Nanobody variants against a Pontosvirinae HNH nuclease

Target, an HNH nuclease sequence from Pontosvirinae: MKPYEDMAKVVAYDPDTGDLTWLVDAAYNVKKGSKIRTKNTGGYLVFRYQGTLYLAHRVCWLLQTGEWPIEMLDHINGDKGDNRAVNLREVGAKGNAQNMKKYSTNTSGQPGVSKDTRGKWTVRLGKIHLGTHVDYDKAVAIRKAAEKIYGYHENHGRTT

Starting nanobody: EVQLLESGGGEVQPGGSLRLSCAASGFTFPPRSTSWYRQAPGKQREWVSTIFRLGNTNYAESVKGRFTISRDNAKNTLYLQMSSLRAEDTAVYYCAKYELIDTPGGRYFKEYWGQGTLVTVKP

Structure prediction before any mutation:
């Protein structure tokens, strides 16, 4: 509930065009009324707010549904800049559940998965916020899938 | 069998009011986001307002304070209460619903649109 309410004050989503538009002045050169247009190296639209980097398509899903995606999202037509609601798909849970079981049997903690003060699990890939979830095993599975899908390289600040 | 039907359009004087309705049939009306759009002659369709799953709302700047979106889930109906109408509000008004389809392969949105209802605000 609160993640939706917080984000809805920051950006507006038009599901027909796929556009995210700033509702606040987010930085010196990021003005209210402008659209999110910056892409990461993987071709996904991103934006930064208060030190946190967000994947635009996951925020579009949050704003459209009221909840973070519980699985990974893909772009049906393959265009990572096309965030129209009809072009977003949440990948089925069956494959994700198998990955969760594999990873959840090993240790007490996972990189990029941390518990917040409300008892929910926040999932990050580096600085990228992927959502919050009640179920720890679901959060871990999303983190692991995100490493493969979004091309994350966790080498402590080094690049190839 | 999935249908959206807008109604409540008509002619009105400047400063007048209308209430548009969008009745949904052929599916359960889940508490997902639903929207109003409008298209004036010769112009591109523009977003007007959205009501989201939890009942919170958002409006285009041009209509804030004058239009109110609401819904009645029991009647499967979306509403747009329009007041302080101006000539620039003249348009065909459409409702749009993005239904979340749950399949074994994943969840995706299917969009549905009505055929529209004409609102004319006299000069």
């Amino acid at each position: 509930m609160k993640p939706y309410e917080d984000m809805a004050k920051v950006v507006a989503y038009d599901p027909d065009t796929g556009d995210l538009t700033w509702l606040v002045d987010a930085a010196y050169n990021v003005k209210k009324g402008s659209k999110i247009r910056t892409k990461n190296t993987g071709g996904y639209l991103v934006f930064r707010y208060q030190g946190t980097l967000y994947l635009a398509h996951r925020v579009c899903w949050l704003l459209q549904t009221g909840e973070w995606p519980i699985e990974m999202l893909d772009h049906i037509n393959g265009d990572k800049g096309d965030n129209r609601a009809v072009n977003l798909r949440e990948v089925g849970a069956k494959g994700n559940a198998q990955n969760m079981k594999k990873y959840s049997t090993n240790t007490s903690g996972q990189p990029g998965v941390s518990k917040d003060t409300r008892g929910k699990w926040t999932v990050r890939l580096g600085k990228i916020h992927l959502g919050t979830h009640v179920d720890y095993d679901k959060a871990v599975a999303i983190r692991k899938a995100a490493e493969k899908i979004y091309g994350y390289h966790e080498n402590h600040g080094r690049t190839t | 069998e999935v249908q959206l039907l807008e109604s409540g359009g008509g002619e009105v004087q400047p400063g007048g009011s209308l209430r548009l309705s969008c009745a949904a049939s052929g599916f359960t009306f889940p508490p997902r986001s639903t929207s109003w759009y409008r298209q004036a002659p010769g112009k591109q369709r523009e977003w007007v307002s959205t009501i989201f799953r939890l009942g919170n709302t958002n409006y285009a700047e041009s209509v804030k304070g004058r239009f109110t979106i609401s819904r009645d889930n029991a009647k499967n109906t979306l509403y747009l209460q329009m007041s302080s109408l101006r000539a620039e509000d003249t348009a065909v008004y459409y409702c749009a619903k993005y239904e979340l389809i749950d399949t074994p392969g994943g969840r995706y949105f299917k969009e549905y649109w009505g055929q529209g209802t004409l609102v004319t605000v006299k000069p």

The site on the target comprises Tyr4 on an N-terminal helix, the acidic stretch Asp14–Pro15–Asp16, a patch formed by Trp61, Gln64, Thr65 and Ala85, and a strand carrying Arg89 and Glu90. The starting binder meets Tyr4 with CDR2, the aspartates with framework residues, and the patch and strand mainly with CDR3. All structures and effects on binding are computed from predicted models of the interface, not measured. Each mutant is compared with the parent sequence, the best design so far, and its changes are kept only where stated.

The mutant N56V/F109M ranks about level with the parent sequence. Binder Val56 loses a hydrogen bond to target Tyr4 but lies against Tyr4, Glu5 and Ala8. Binder Met109 keeps the phenylalanine's contacts with target Trp61, Gln64 and Ala85, losing Thr65, which suggests that another large nonpolar side chain can serve here.

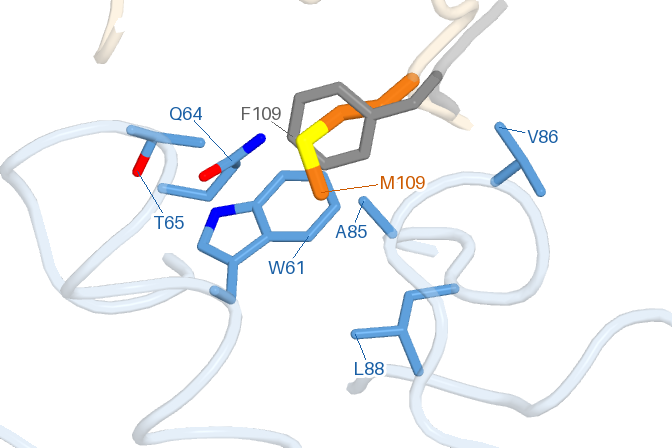
F109M near target Trp61, Gln64 and Ala85, with the old side chain gray, the new one orange and target residues blue. Dashes in these pictures mark polar contacts in a single prediction; only those that persist from model to model count as bonds in the text.

Y98R/R107K/F109P ranks lower, and the binder cannot be placed reliably. In the parent sequence, Tyr98 rests on target Pro15 and Ala85, Arg107 pairs with target Glu90, and Phe109 covers the Trp61 patch. Removing both aromatic rings plausibly costs nonpolar packing.

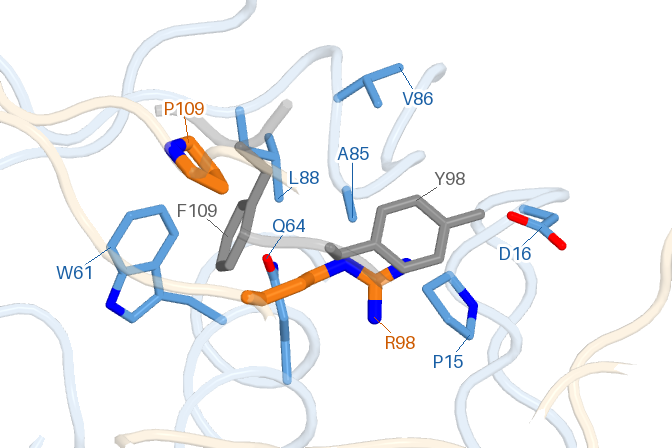
F109P and Y98R near target Pro15, Trp61 and Ala85.

N56G/L100V/F109M is predicted to be harmful, and its placement is uncertain. Glycine removes the binder side chain that bonds to target Tyr4, and valine shortens the one touching target Trp61. Since Met109 is tolerated alongside Val56, these two changes are the likelier causes.

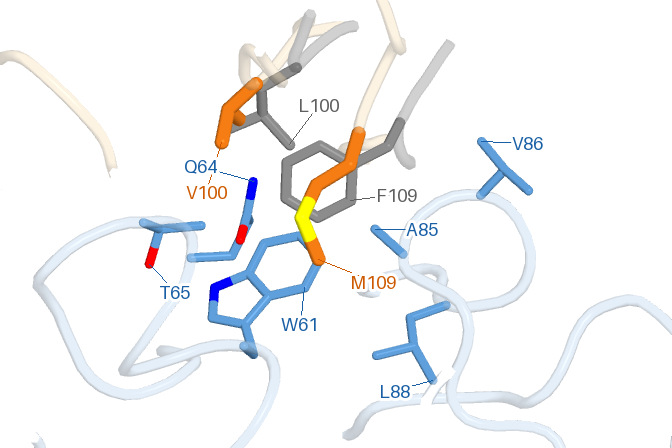
F109M and L100V near target Trp61, Gln64 and Thr65.

With R32P/R53I/E111R, the modelled interaction gets much stronger, and this mutant becomes the parent sequence. Binder Pro32 gains contact with target Gln64, while Ile53 trades a salt bridge to target Glu67 for packing against Tyr4 and Thr65. Binder Arg111 replaces a like-charge encounter with target Asp16 by a salt bridge, and the binder's Tyr37 and Tyr98 also bond to that aspartate. Relief of repulsion probably contributes, although no change is isolated.

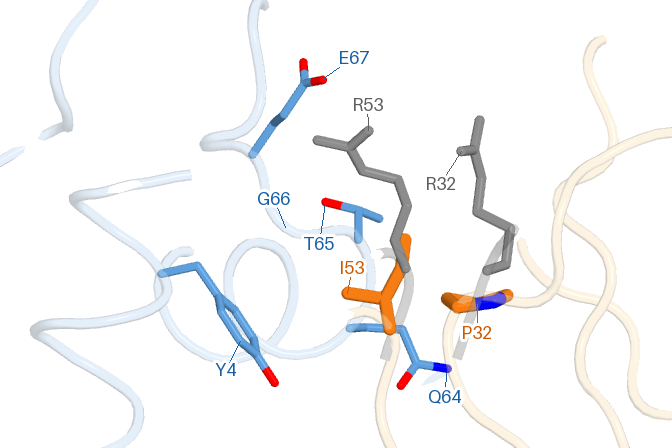
R53I and R32P near target Tyr4, Gln64, Thr65 and Glu67.

P32R/R111E ranks far lower. Binder Arg32 finds a hydrogen bond to the backbone of target Thr65, but Glu111 again puts negative charge beside target Asp16, which loses its bond to binder Tyr98. Ile53 alone therefore does not account for the preceding gain.

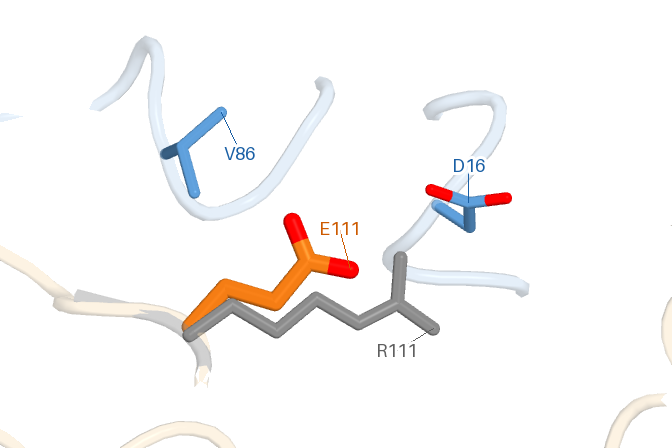
R111E near target Asp16 and Val86.

P104R/F109T is predicted to diminish binding sharply, leaving no dependable model of the complex. Binder Pro104 has no steady contact to lose, so suspicion falls on Thr109, probably too small and polar to cover the target's Trp61 patch.

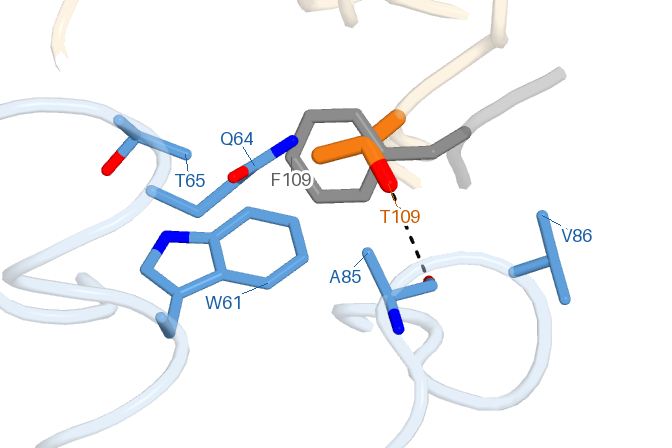
F109T near target Trp61, Gln64, Thr65 and Ala85.

The mutant S33N/Y98K/G106Y ranks far lower, with its position unresolved. It alters the binder serine bonded to target Gln64 and removes the tyrosine serving target Pro15, Asp16 and Ala85. A ring may also fit poorly where binder Gly106 only grazes target residues 90–92.

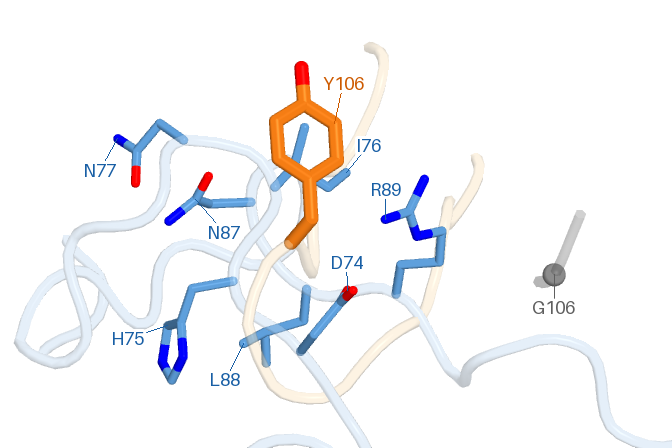
G106Y, laid onto the parent's pose, near target Asp74, Ile76 and Arg89.

F52N/I53R/R111Q is predicted to boost binding and is carried forward. Binder Asn52, like the phenylalanine, only brushes the target, and Gln111 gives up the salt bridge to target Asp16. However, the backbones of binder Arg53 and Pro32 now bond to target Tyr4, so better seating of these loops may outweigh that loss.

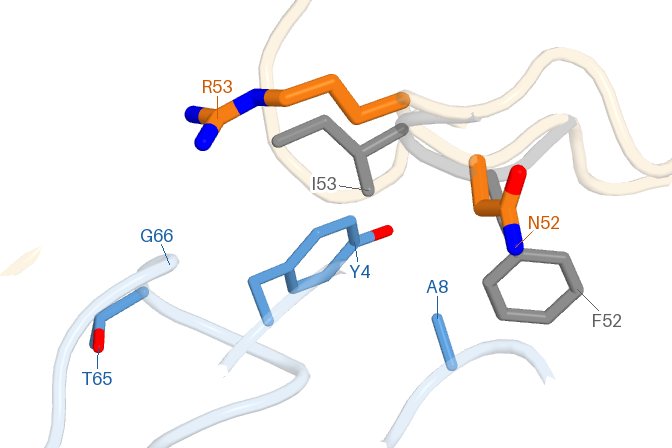
I53R and F52N near target Tyr4, Ala8 and Thr65, with the old binder laid onto the new pose.

With N52F/F109P, the modelled interaction gets much weaker and no trustworthy arrangement emerges. Binder Asn52 has little contact to lose, though a ring needs more room. Proline at 109 probably uncovers the target's Trp61 patch and may distort CDR3.

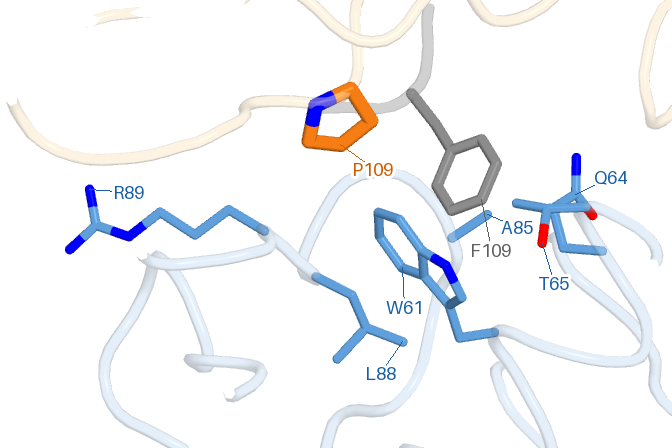
F109P near target Trp61, Gln64, Thr65 and Ala85.

P32A/R53V/D102V is predicted to be very harmful. Binder positions 32 and 53 both lose their backbone bonds to target Tyr4, and Ala32 scarcely reaches target Gln64. Binder residue 102 has no steady contact before or after, so poorer seating of CDR1 and CDR2 is a reasonable explanation.

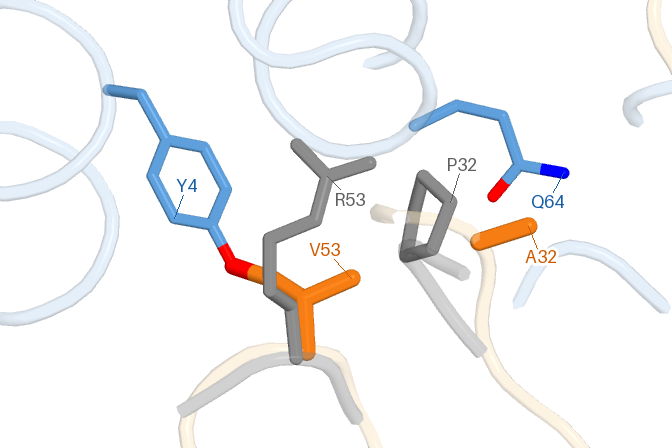
P32A and R53V near target Tyr4 and Gln64, with the old binder laid onto the new pose.

N52F/L54A/D102R ranks far lower. Binder Phe52 only skims target Tyr13, and binder Arg102 finds no steady partner. Binder Ala54 gives up the leucine's contacts with target Glu5, Ala8 and Lys9 but gains a backbone bond to Tyr4, while binder Pro32 loses its own.

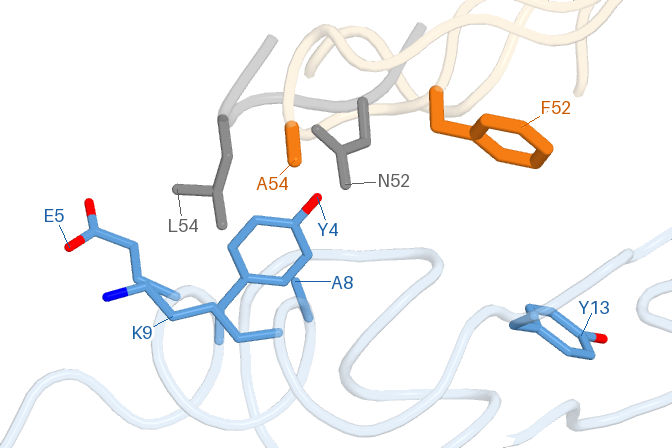
L54A and N52F near target Tyr4, Ala8 and Tyr13.

T103I/Y108W/Q111T is predicted to diminish binding greatly, and the complex is poorly defined. Of the replaced binder residues, only Tyr108 makes substantial contact, with target Ile76 and Arg89. Tryptophan may be too bulky there, though the other changes could contribute.

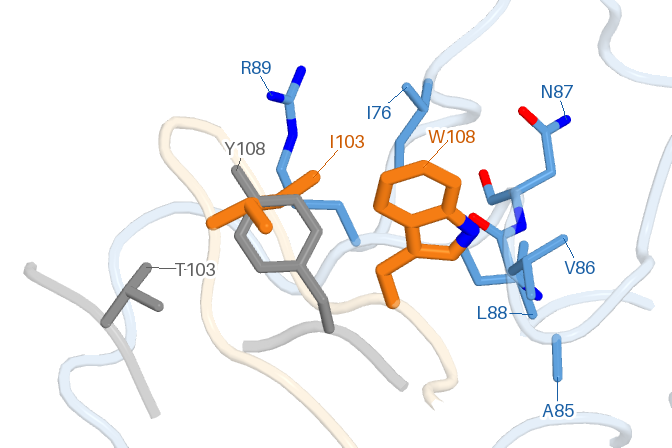
Y108W and T103I, laid onto the parent's pose, near target Ile76 and Arg89.

The mutant P32F/Y98T/L100V ranks far lower and has no reliable placement. It replaces the binder proline lying against target Tyr4, Gln64 and Thr65. The shorter Thr98 and Val100 probably also struggle to reach target Asp16 and Trp61, respectively.

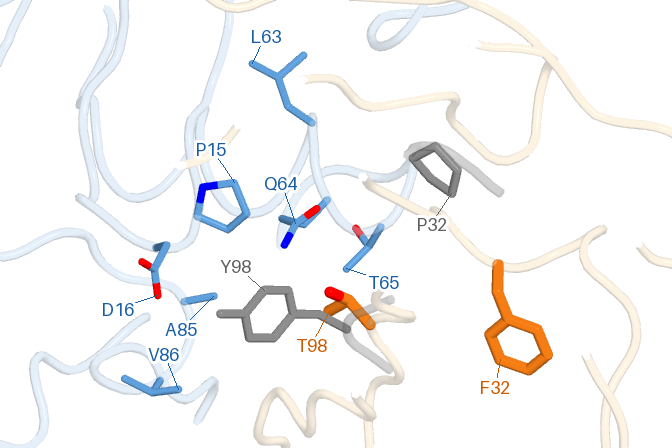
Y98T and P32F near target Pro15, Asp16, Gln64 and Thr65.

R53T/L100Y makes the modelled interaction much weaker, leaving the geometry uncertain. Threonine may disturb the fit of binder position 53 against target Tyr4, and tyrosine may overfill the space that binder Leu100 occupies beside target Trp61 and Thr65.

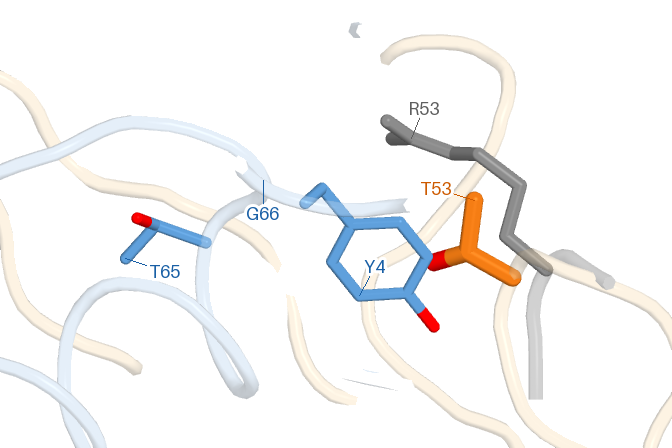
R53T, laid onto the parent's pose, near target Tyr4, Thr65 and Gly66.

L54A/D102R ranks higher and becomes the parent sequence. Binder Ala54 exchanges packing along the target's first helix for a backbone bond to Tyr4, and binder Arg102 makes no steady contact. Elsewhere in the binder, Pro32 leaves target Tyr4 and Thr65, Phe29 reaches target Thr65, and Ser35 and Trp47 engage target Asp16. This mutant differs from N52F/L54A/D102R only at position 52, so asparagine is strongly favored over phenylalanine in this background.

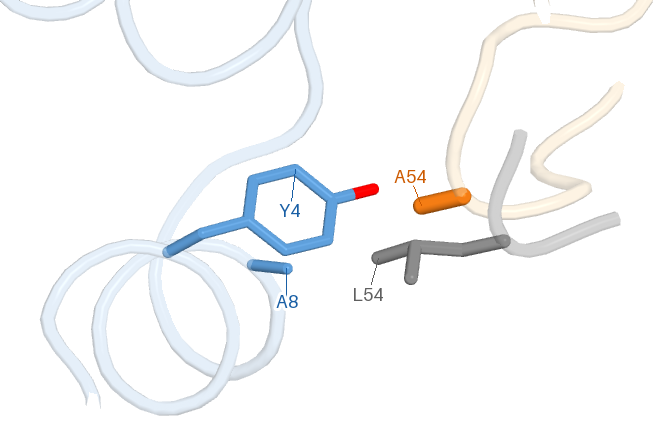
L54A near target Tyr4 and Ala8, with the old binder laid onto the new pose.

T50R/N52L/Q111W is predicted to be very harmful. Binder Arg50 forms salt bridges with target Asp14 and Asp16, but the binder shifts. Target Asp16 loses its hydrogen bonds to binder positions 35, 50 and 111, and Leu52 cannot replace the asparagine's bond to the backbone of target Tyr13. Charge pairing seems not to compensate for this polar network.

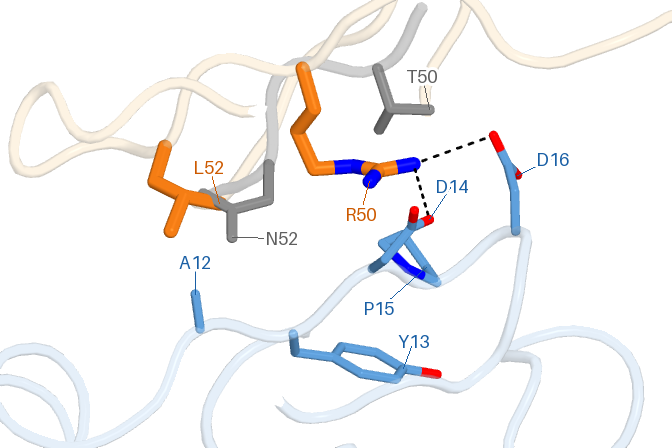
T50R and N52L near target Tyr13, Asp14 and Asp16.

With F29T/N58L, the modelled interaction gets weaker. Binder Thr29 loses the ring's contact with target Thr65, and binder Leu58 touches target Asp14 without the asparagine's hydrogen bond. Either loss could be responsible.

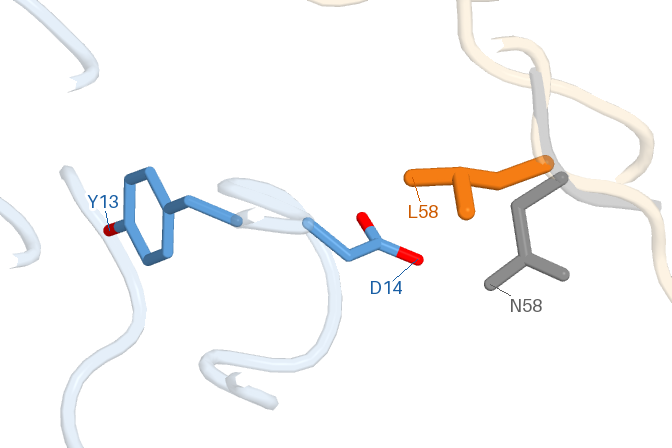
N58L near target Tyr13 and Asp14.

F29G/N52F/Q111E ranks far lower. Binder Gly29 no longer reaches target Thr65, and Phe52 leans on target Tyr13 without bonding to its backbone. Binder Glu111 turns a hydrogen bond with target Asp16 into a likely repulsion.

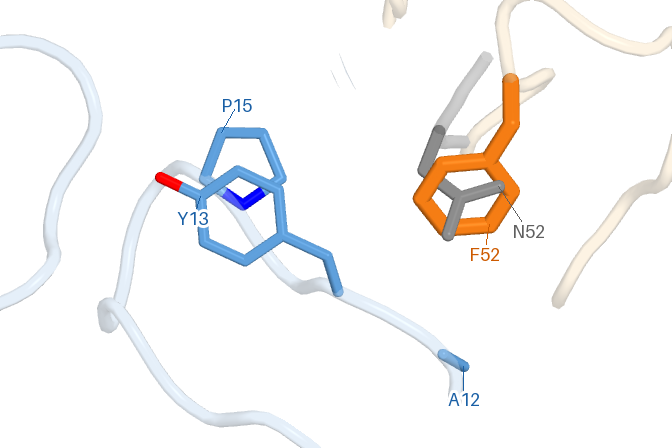
N52F near target Ala12, Tyr13 and Pro15.

The best design overall carries R32P, F52N, L54A, D102R and E111Q, and ranks far higher than the start, with a confidently predicted interface.

Its sequence: EVQLLESGGGEVQPGGSLRLSCAASGFTFPPPSTSWYRQAPGKQREWVSTINRAGNTNYAESVKGRFTISRDNAKNTLYLQMSSLRAEDTAVYYCAKYELIRTPGGRYFKQYWGQGTLVTVKP

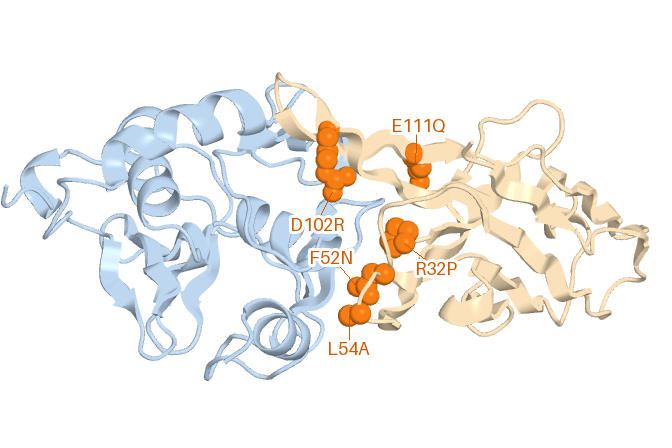
The final complex, with the target pale blue, the binder pale orange and side chains that differ from the start as orange spheres.

The predictions favor a binder that surrounds the target's acidic stretch with neutral hydrogen-bond donors: Ser35, Tyr37, Thr50, Tyr98 and Gln111 for target Asp16, Asn58 for target Asp14, and Asn52 for the backbone of target Tyr13. Over the target's Trp61 patch they favor nonpolar side chains, namely binder Phe29, Leu100 and Phe109, with methionine a possible alternative at 109. Binder Arg107 and Tyr108 hold the target strand, while binder Arg53 and the Ala54 backbone meet target Tyr4. Binder Pro32 and Arg102 are retained, but the final contacts do not explain their contribution.

The clearest binder residue to avoid is phenylalanine at 52 in the final background. On the evidence of combined changes, the predictions also disfavor glutamate at 111, proline or threonine at 109, and replacement of Tyr98 or Leu100.